# Substitutions in a minibinder for an archaeal Roadblock/LC7 domain protein

The target is a Roadblock/LC7 domain-containing protein from Archaea.

Target sequence: MSILTSAKSAIKGLAEKILYVDDTSVARDQLRVLEDYYSKFYFDTNTDDLQELAGILKKKHFVDSICVSQNNGSMIVSTNGQDLNEAVIGTALFNYIQSEIPKSEAVMIKSKDWFMLYPYEHKIYIVKAPASLSVVELRAIAKDMECFFSKRKK

Starting binder: SSELVEELEEDIRRAYELIKILKAKNKVTSDSEVVVQFYLAIQRFLNADDDADPEYVMQRFKAALKAILEELFEILKSN

Predicted structure:
């Protein structure tokens, strides 16, 4: 309780400073600091096991499941390997929406929880979570998975 | 924890710095999806239910910021 209230106060103060501070010129030292900061992201998802990668991303993003499907409904990987219906249902729903609303970038359905469908590199990423993810976060998951697929393009 | 709050603050500052650089390079605008989602991620955190689990809320915010930072860096490195 006090932890979250205190964190909100700190973040609100920072956000207000960002909004009120006029532009400062970008210095060459800031770019170097940013490049050093970026190197920390380079090592986050290095694994050579697709199932392990999906599990890491599930935990990293605090989602209930990640399933990757081919466009025909064939499952490539699922963090919940016992529920093959995710791939079939998610693919069918996305393909139906795409046929009715062409060029849909994502499908997000809220019932008790969120069911999110994101097409990327000829696959459908199917994510279930108690909270919605932005398209930016869905894309980040897809890109991390696609690094694995790109290395195995034989 | 105070370490997680400090990490969130640094991520926010770095994202803001990157957005300024990318605006100066005409690679993003205030209407760019990644920029809109940065500010929405902050608002979602500030609007979280006070009864929510602090660790869950903060870790979800960190995951959202990390995705935003990754996309900003990719835009920076693109030609």
């Amino acid at each position: 309780m006090s932890i979250l209230t205190s964190a909100k106060s700190a973040i609100k103060g920072l956000a207000e400073k960002i909004l009120y501070v006029d532009d400062t010129s970008v210095a060459r030292d800031q770019l170097r600091v940013l490049e050093d900061y970026y190197s920390k992201f380079y090592f986050d998802t290095n694994t050579d096991d697709l199932q392990e990668l999906a599990g890491i991303l599930k935990k990293k993003h605090f989602v209930d499941s990640i399933c990757v499907s081919q466009n025909n409904g064939s499952m490539i990987v699922s963090t919940n390997g016992q529920d093959l219906n995710e791939a079939v249902i998610g693919t069918a729903l996305f393909n139906y929406i795409q046929s009715e609303i062409p060029k849909s970038e994502a499908v997000m359905i809220k019932s008790k929880d969120w069911f999110m469908l994101y097409p990327y590199e000829h696959k459908i990423y199917i994510v279930k979570a108690p909270a919605s993810l932005s398209v930016v976060e869905l894309r980040a998951i897809a890109k991390d998975m696609e690094c694995f697929f790109s290395k195995r393009k034989k | 924890s105070s370490e997680l709050v400090e990490e969130l603050e640094e991520d926010i500052r770095r994202a803001y710095e990157l957005i300024k650089i990318l605006k100066a390079k005409n690679k993003v605008t205030s209407d760019s999806e990644v920029v809109v989602q940065f500010y929405l991620a902050i608002q979602r955190f500030l609007n979280a239910d006070d009864d929510a689990d602090p660790e869950y809320v903060m870790q979800r915010f960190k995951a959202a910021l990390k995705a935003i930072l990754e996309e900003l860096f990719e835009i920076l490195k693109s030609n």

All structures and binding effects here are model predictions, and experiments might show otherwise.

## 1. E33D and D49E

With E33D in binder helix 2 and D49E in the following loop, the modelled interface deteriorates. The shorter D33 keeps the salt bridge to target R139 but no longer lies against target V135 and V136. Position 49 only grazes target L4 either way. Lost packing may contribute, and the starting design remains the reference.

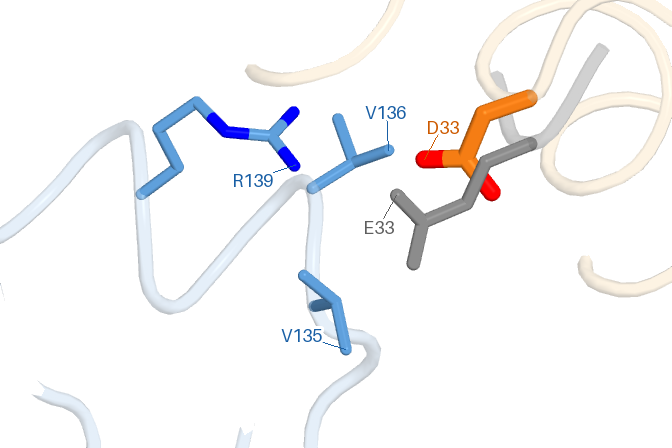
E33D beside target V135, V136 and R139, with the old side chain gray, the new one orange and target residues blue. Throughout, dashed lines are the polar contacts of just the one model drawn; only those that persist from model to model count as bonds in the text.

## 2. Y39Q, Q59R, R60Y and E70R

This variant combines Y39Q in helix 2 with Q59R, R60Y and E70R in helix 3, and is inferior by the score. Y60 still meets target F62 and hydrogen-bonds to the target S132 backbone, but gives up arginine's salt bridge to target E137 and hydrogen bond to the target H61 backbone. R70 switches salt-bridge partners from target K60 to D144, Q39 largely withdraws from target L19, and position 59 stays on target F62. The new contacts apparently fail to repay the losses.

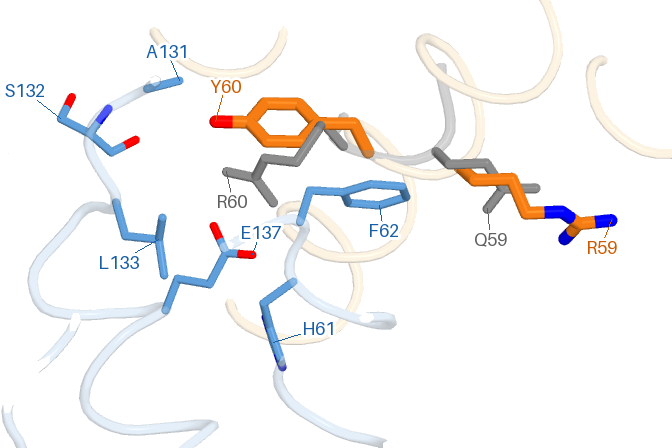
R60Y and Q59R near target H61, F62, S132 and E137.

## 3. I12Y and E71K

I12Y in helix 1 and E71K in helix 3 make the modelled interface deteriorate sharply, leaving no reliable pose. In the reference, I12 fits against target I11 and L14, while E71 pairs with target R139. Tyrosine may crowd the first site, and lysine would bring like charges together at the second.

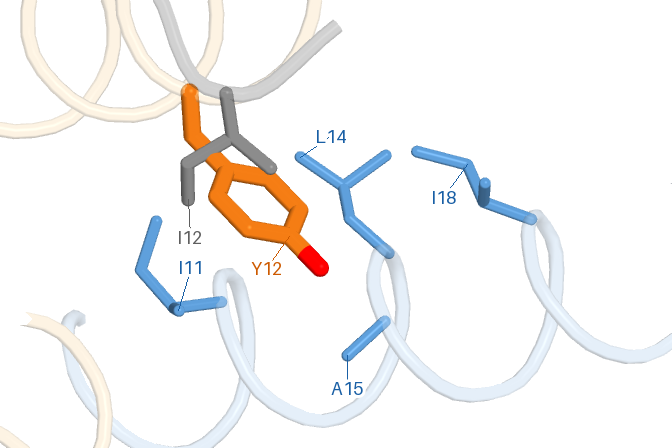
I12Y with target I11, L14, A15 and I18.

## 4. I12W, V34I, Q59I and F73V

The variant carrying I12W, V34I, Q59I and F73V, spread across all three helices, is inferior by the score. W12 keeps target L14 but trades I11 for A15 and I18, so a large ring can be accommodated here with a shifted footprint. The smaller V73 retains target Y38 and loses L34, while positions 34 and 59 keep their contacts. Poorer hydrophobic fit at 12 or 73 is a plausible cause.

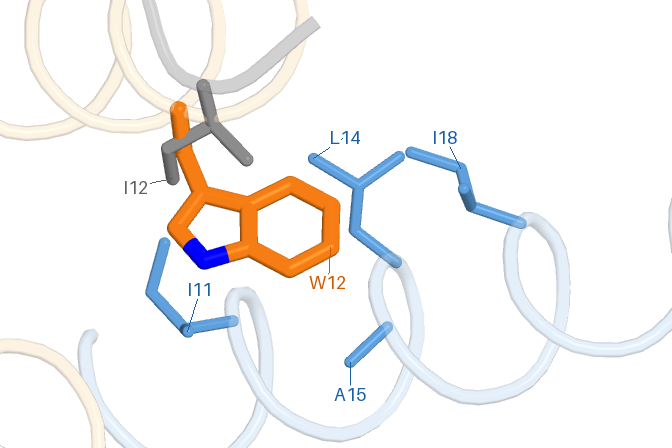
I12W among target I11, L14, A15 and I18.

## 5. D49W and K77V

When D49W in the loop accompanies K77V at the end of helix 3, the modelled interface deteriorates greatly. D49 only brushes target L4, whereas W49 lies against target K8 and K12. V77 loses lysine's marginal contact with target Y38. Elsewhere, binder F38 and Y39 gain target I18, while binder I12 and E33 lose packing. This suggests a shifted, less favorable pose, though the contacts do not explain the size of the decline.

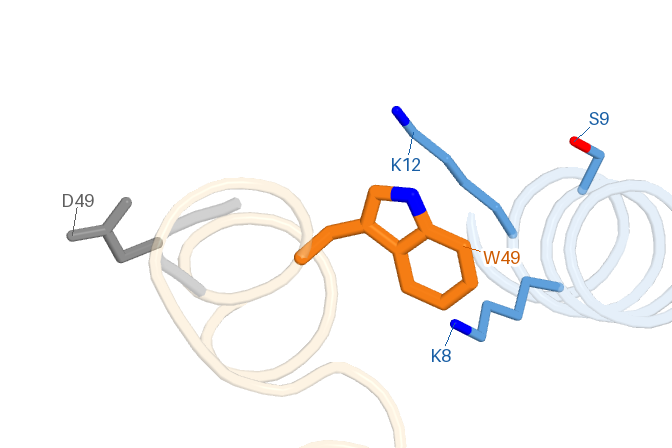
D49W near target K8, S9 and K12, with the old binder superimposed on the new pose.

## 6. D11L, E17Q, Y56F and E74D

With D11L and E17Q in helix 1 and Y56F and E74D in helix 3, the modelled interface improves. L11 replaces a hydrogen bond to target Y37 with nonpolar contact, and neutral Q17 settles more fully on target L34. F56, lacking tyrosine's hydroxyl, keeps target F62 and adds P130 and A131. D74 preserves the salt bridge to target K143. Better matching of nonpolar surfaces may explain the gain, but no substitution is tested alone. All four enter the new reference.

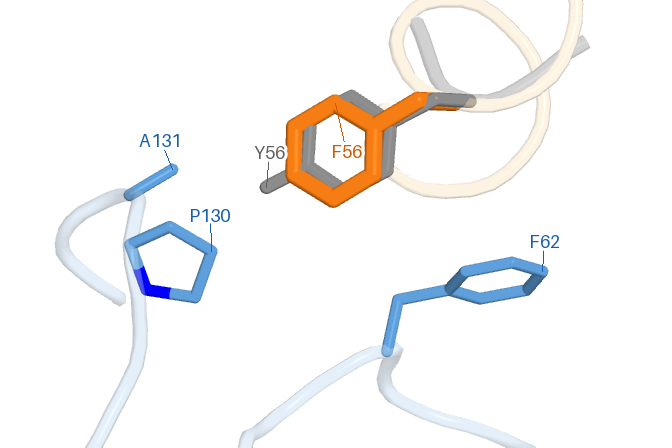
Y56F beside target F62, P130 and A131.

## 7. I68E and E70Y

The helix 3 pair I68E and E70Y proves inferior by the score. E68 makes more contact with target V136 than isoleucine does, but puts a charge against a hydrophobic side chain. Y70 retains packing on target Y38 and F41, while the salt bridge to target K60 becomes a hydrogen bond. Either change could outweigh the relief of removing an acid near target D144.

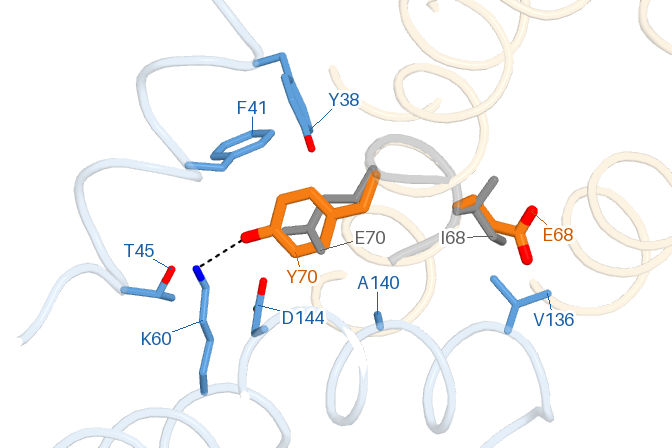
E70Y and I68E with target Y38, F41, K60, V136 and D144.

## 8. E10M and Y16Q

E10M and Y16Q, both in helix 1, leave the modelled interface essentially unchanged. Methionine rests on target Y37 as glutamate does. Q16 still touches target I18 but loses tyrosine's hydrogen bond to its backbone, while binder K20 gains one to the target D23 backbone. Both positions seem tolerant, and the reference stays as it is.

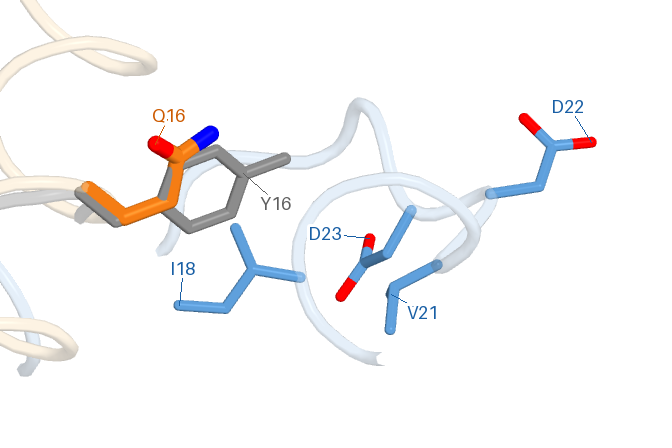
Y16Q near target I18, V21, D22 and D23.

## 9. R13W and L46E

A variant with R13W in helix 1 and L46E in helix 2 is about level by the score. W13 contacts target I18 instead of L14. E46 gives up leucine's packing on target K8 and I11, but keeps the backbone hydrogen bond to K8 and adds a bond to the target K12 backbone. Gains and losses may cancel, and neither substitution is retained.

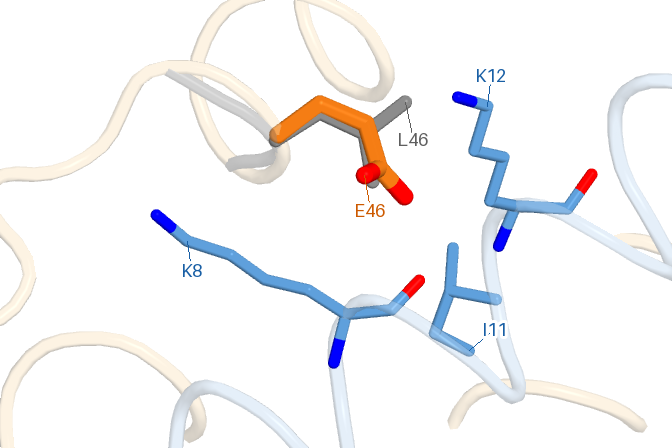
L46E alongside target K8, I11 and K12.

## 10. P54L, Q59V, R60W and E71W

After P54L, Q59V, R60W and E71W in helix 3, the modelled interface deteriorates severely, and the binder cannot be placed with confidence. In the reference, P54 meets target I3 and L4, and Q59 meets target F62. R60 and E71 pair with target E137 and R139, respectively. Replacing both charged residues with bulky rings is a likely liability, although the other substitutions may share the blame.

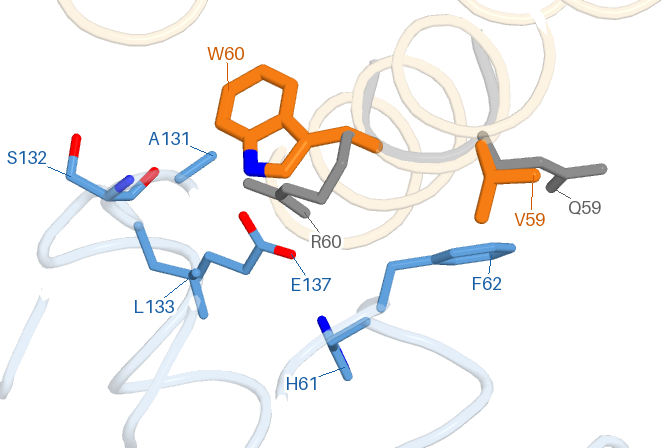
R60W and Q59V near target H61, F62 and E137, with the variant overlaid on the earlier pose.

## 11. E9L, E10V, F56I and A64D

Combining E9L and E10V in helix 1 with F56I and A64D in helix 3 gives a far inferior score and no dependable pose. Reference residues E9 and E10 lie against target L14 and Y37, respectively. Isoleucine at 56 may not cover target F62, P130 and A131 as the ring does. A64 just reaches target E137, so aspartate there could be repelled.

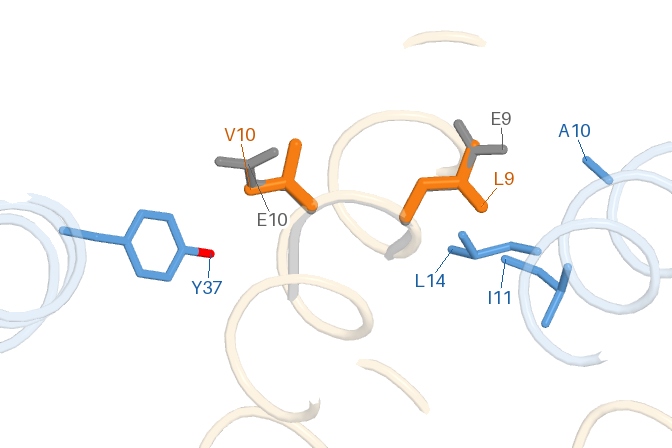
E9L and E10V by target A10, I11, L14 and Y37, with the variant overlaid on the earlier pose.

## 12. Q37E, Q59N, I68T and F73Q

Q37E in helix 2 joins Q59N, I68T and F73Q in helix 3, and the modelled interface deteriorates markedly. No trustworthy pose emerges. In the reference, Q37 contacts target S134 and V136, Q59 contacts F62, and I68 skims V136. Binder F73 covers target L34, E35 and Y38, a largely nonpolar surface that glutamine would probably suit poorly.

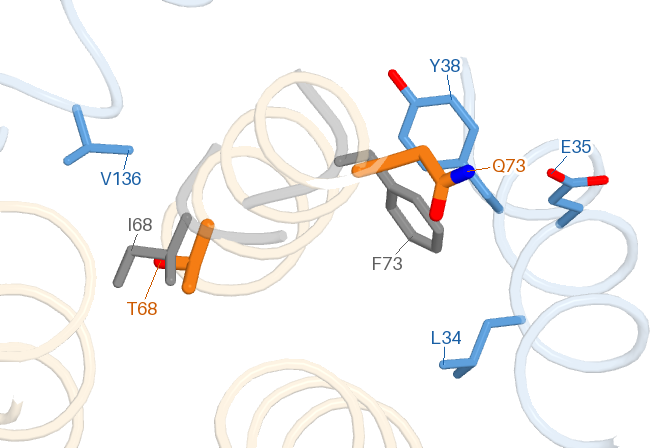
F73Q and I68T with target L34, E35, Y38 and V136.

## 13. Q37E and K77H

Pairing Q37E with K77H at the end of helix 3 yields a variant superior by the score. E37 keeps glutamine's contacts with target S134 and V136. Whereas K77 has no stable partner, H77 hydrogen-bonds to target E35 and rests against E35 and Y38. A ring that also donates a hydrogen bond suits this mixed surface and may account for the gain, though its effect is not isolated. Both substitutions pass into the reference.

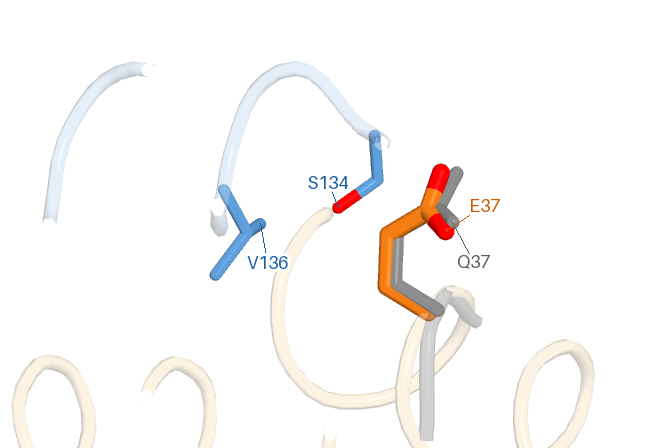
Q37E next to target S134 and V136.

## 14. E9Q, Q17R, Q59K and K66N

With E9Q and Q17R in helix 1 and Q59K and K66N in helix 3, the modelled interface deteriorates. Positions 9 and 59 keep target L14 and F62, respectively, and R17 exchanges a light touch on target L34 for packing on Q30. The short N66 loses target F41 and only grazes Y37, suggesting that reach matters at this position.

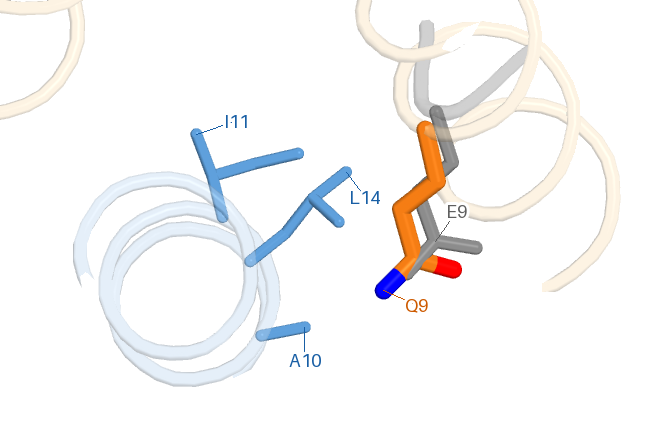
E9Q near target A10, I11 and L14.

## 15. Y16K and K66R

Y16K in helix 1 together with K66R in helix 3 is superior by the score. K16 stays on target I18, though tyrosine's hydrogen bond to the target V21 backbone disappears. R66 preserves packing on target F41 and adds a hydrogen bond to its backbone, while binder A64 gains contact with target E137. Arginine's length and hydrogen-bond donors offer a plausible explanation, but lysine at 16 may contribute. This variant becomes the reference.

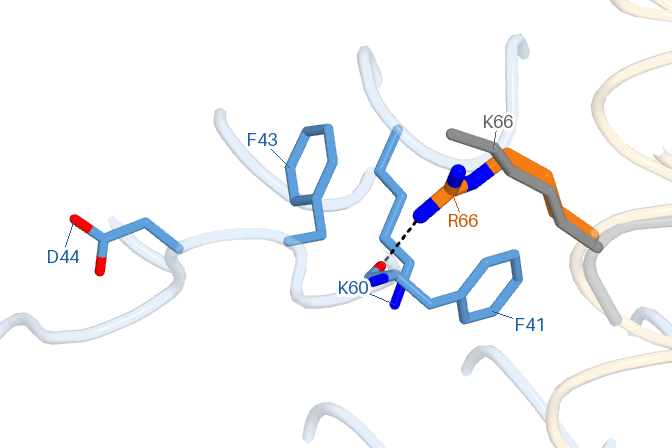
K66R with target F41, F43, D44 and K60.

## 16. E10Q, Y39H, F45D and E71Y

The variant with E10Q, Y39H, F45D and E71Y, spanning all three helices, is far inferior by the score. F45 nestles among target L4, A7, K8 and I11, whereas D45 scarcely reaches I11. Y71 keeps target V136 but forfeits the salt bridge to R139. Positions 10 and 39 change little in their contacts. Losing both a hydrophobic anchor and an ion pair probably explains the decline, and the reference stands.

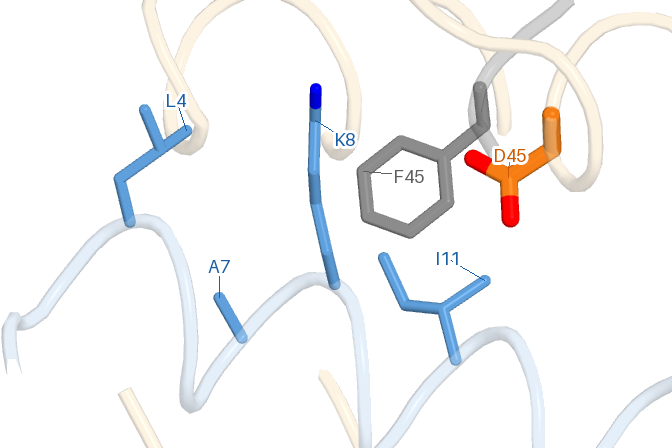
F45D facing target L4, A7, K8 and I11.

## The resulting design

Variant 15 is the best overall, with a confidently modelled interface far superior to the starting one. It carries D11L, Y16K, E17Q, Q37E, Y56F, K66R, E74D and K77H.

Final binder: SSELVEELEELIRRAKQLIKILKAKNKVTSDSEVVVEFYLAIQRFLNADDDADPEFVMQRFKAALRAILEELFDILHSN

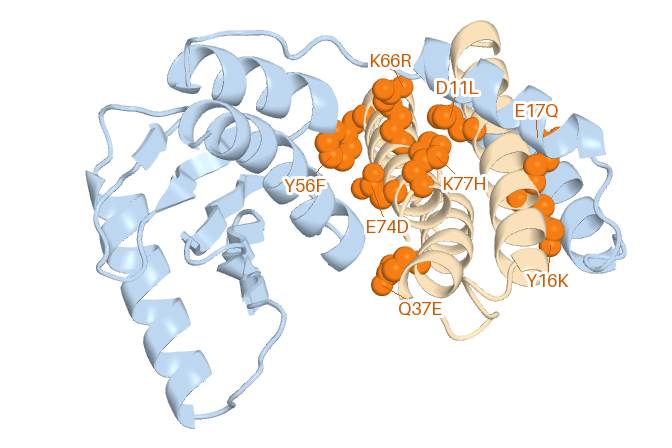
The final complex, with the target pale blue, the binder pale orange and side chains that differ from the start as orange spheres.

## What the target asks of a binder

Because every variant combines substitutions, preferences at single positions are inferences. The predictions favor hydrophobic side chains at binder positions 12, 45, 56 and 73: isoleucine against target I11 and L14, and phenylalanines against the target patches around L4 and I11, F62 and P130, and L34 and Y38.

They also favor complementary charges, with binder R60 facing target E137, E33 and E71 facing R139, E70 facing K60, and an acid at 74 facing K143. Side chains that both pack and hydrogen-bond appear useful at 66 and 77, where arginine meets target F41 and histidine meets target E35 and Y38. Binder positions 10, 13, 16 and 46 seem more permissive.

The models argue against small or polar replacements for binder F45 and F73, bulky rings at 12, shortening at 66, and removal of the charges at 60, 70 and 71.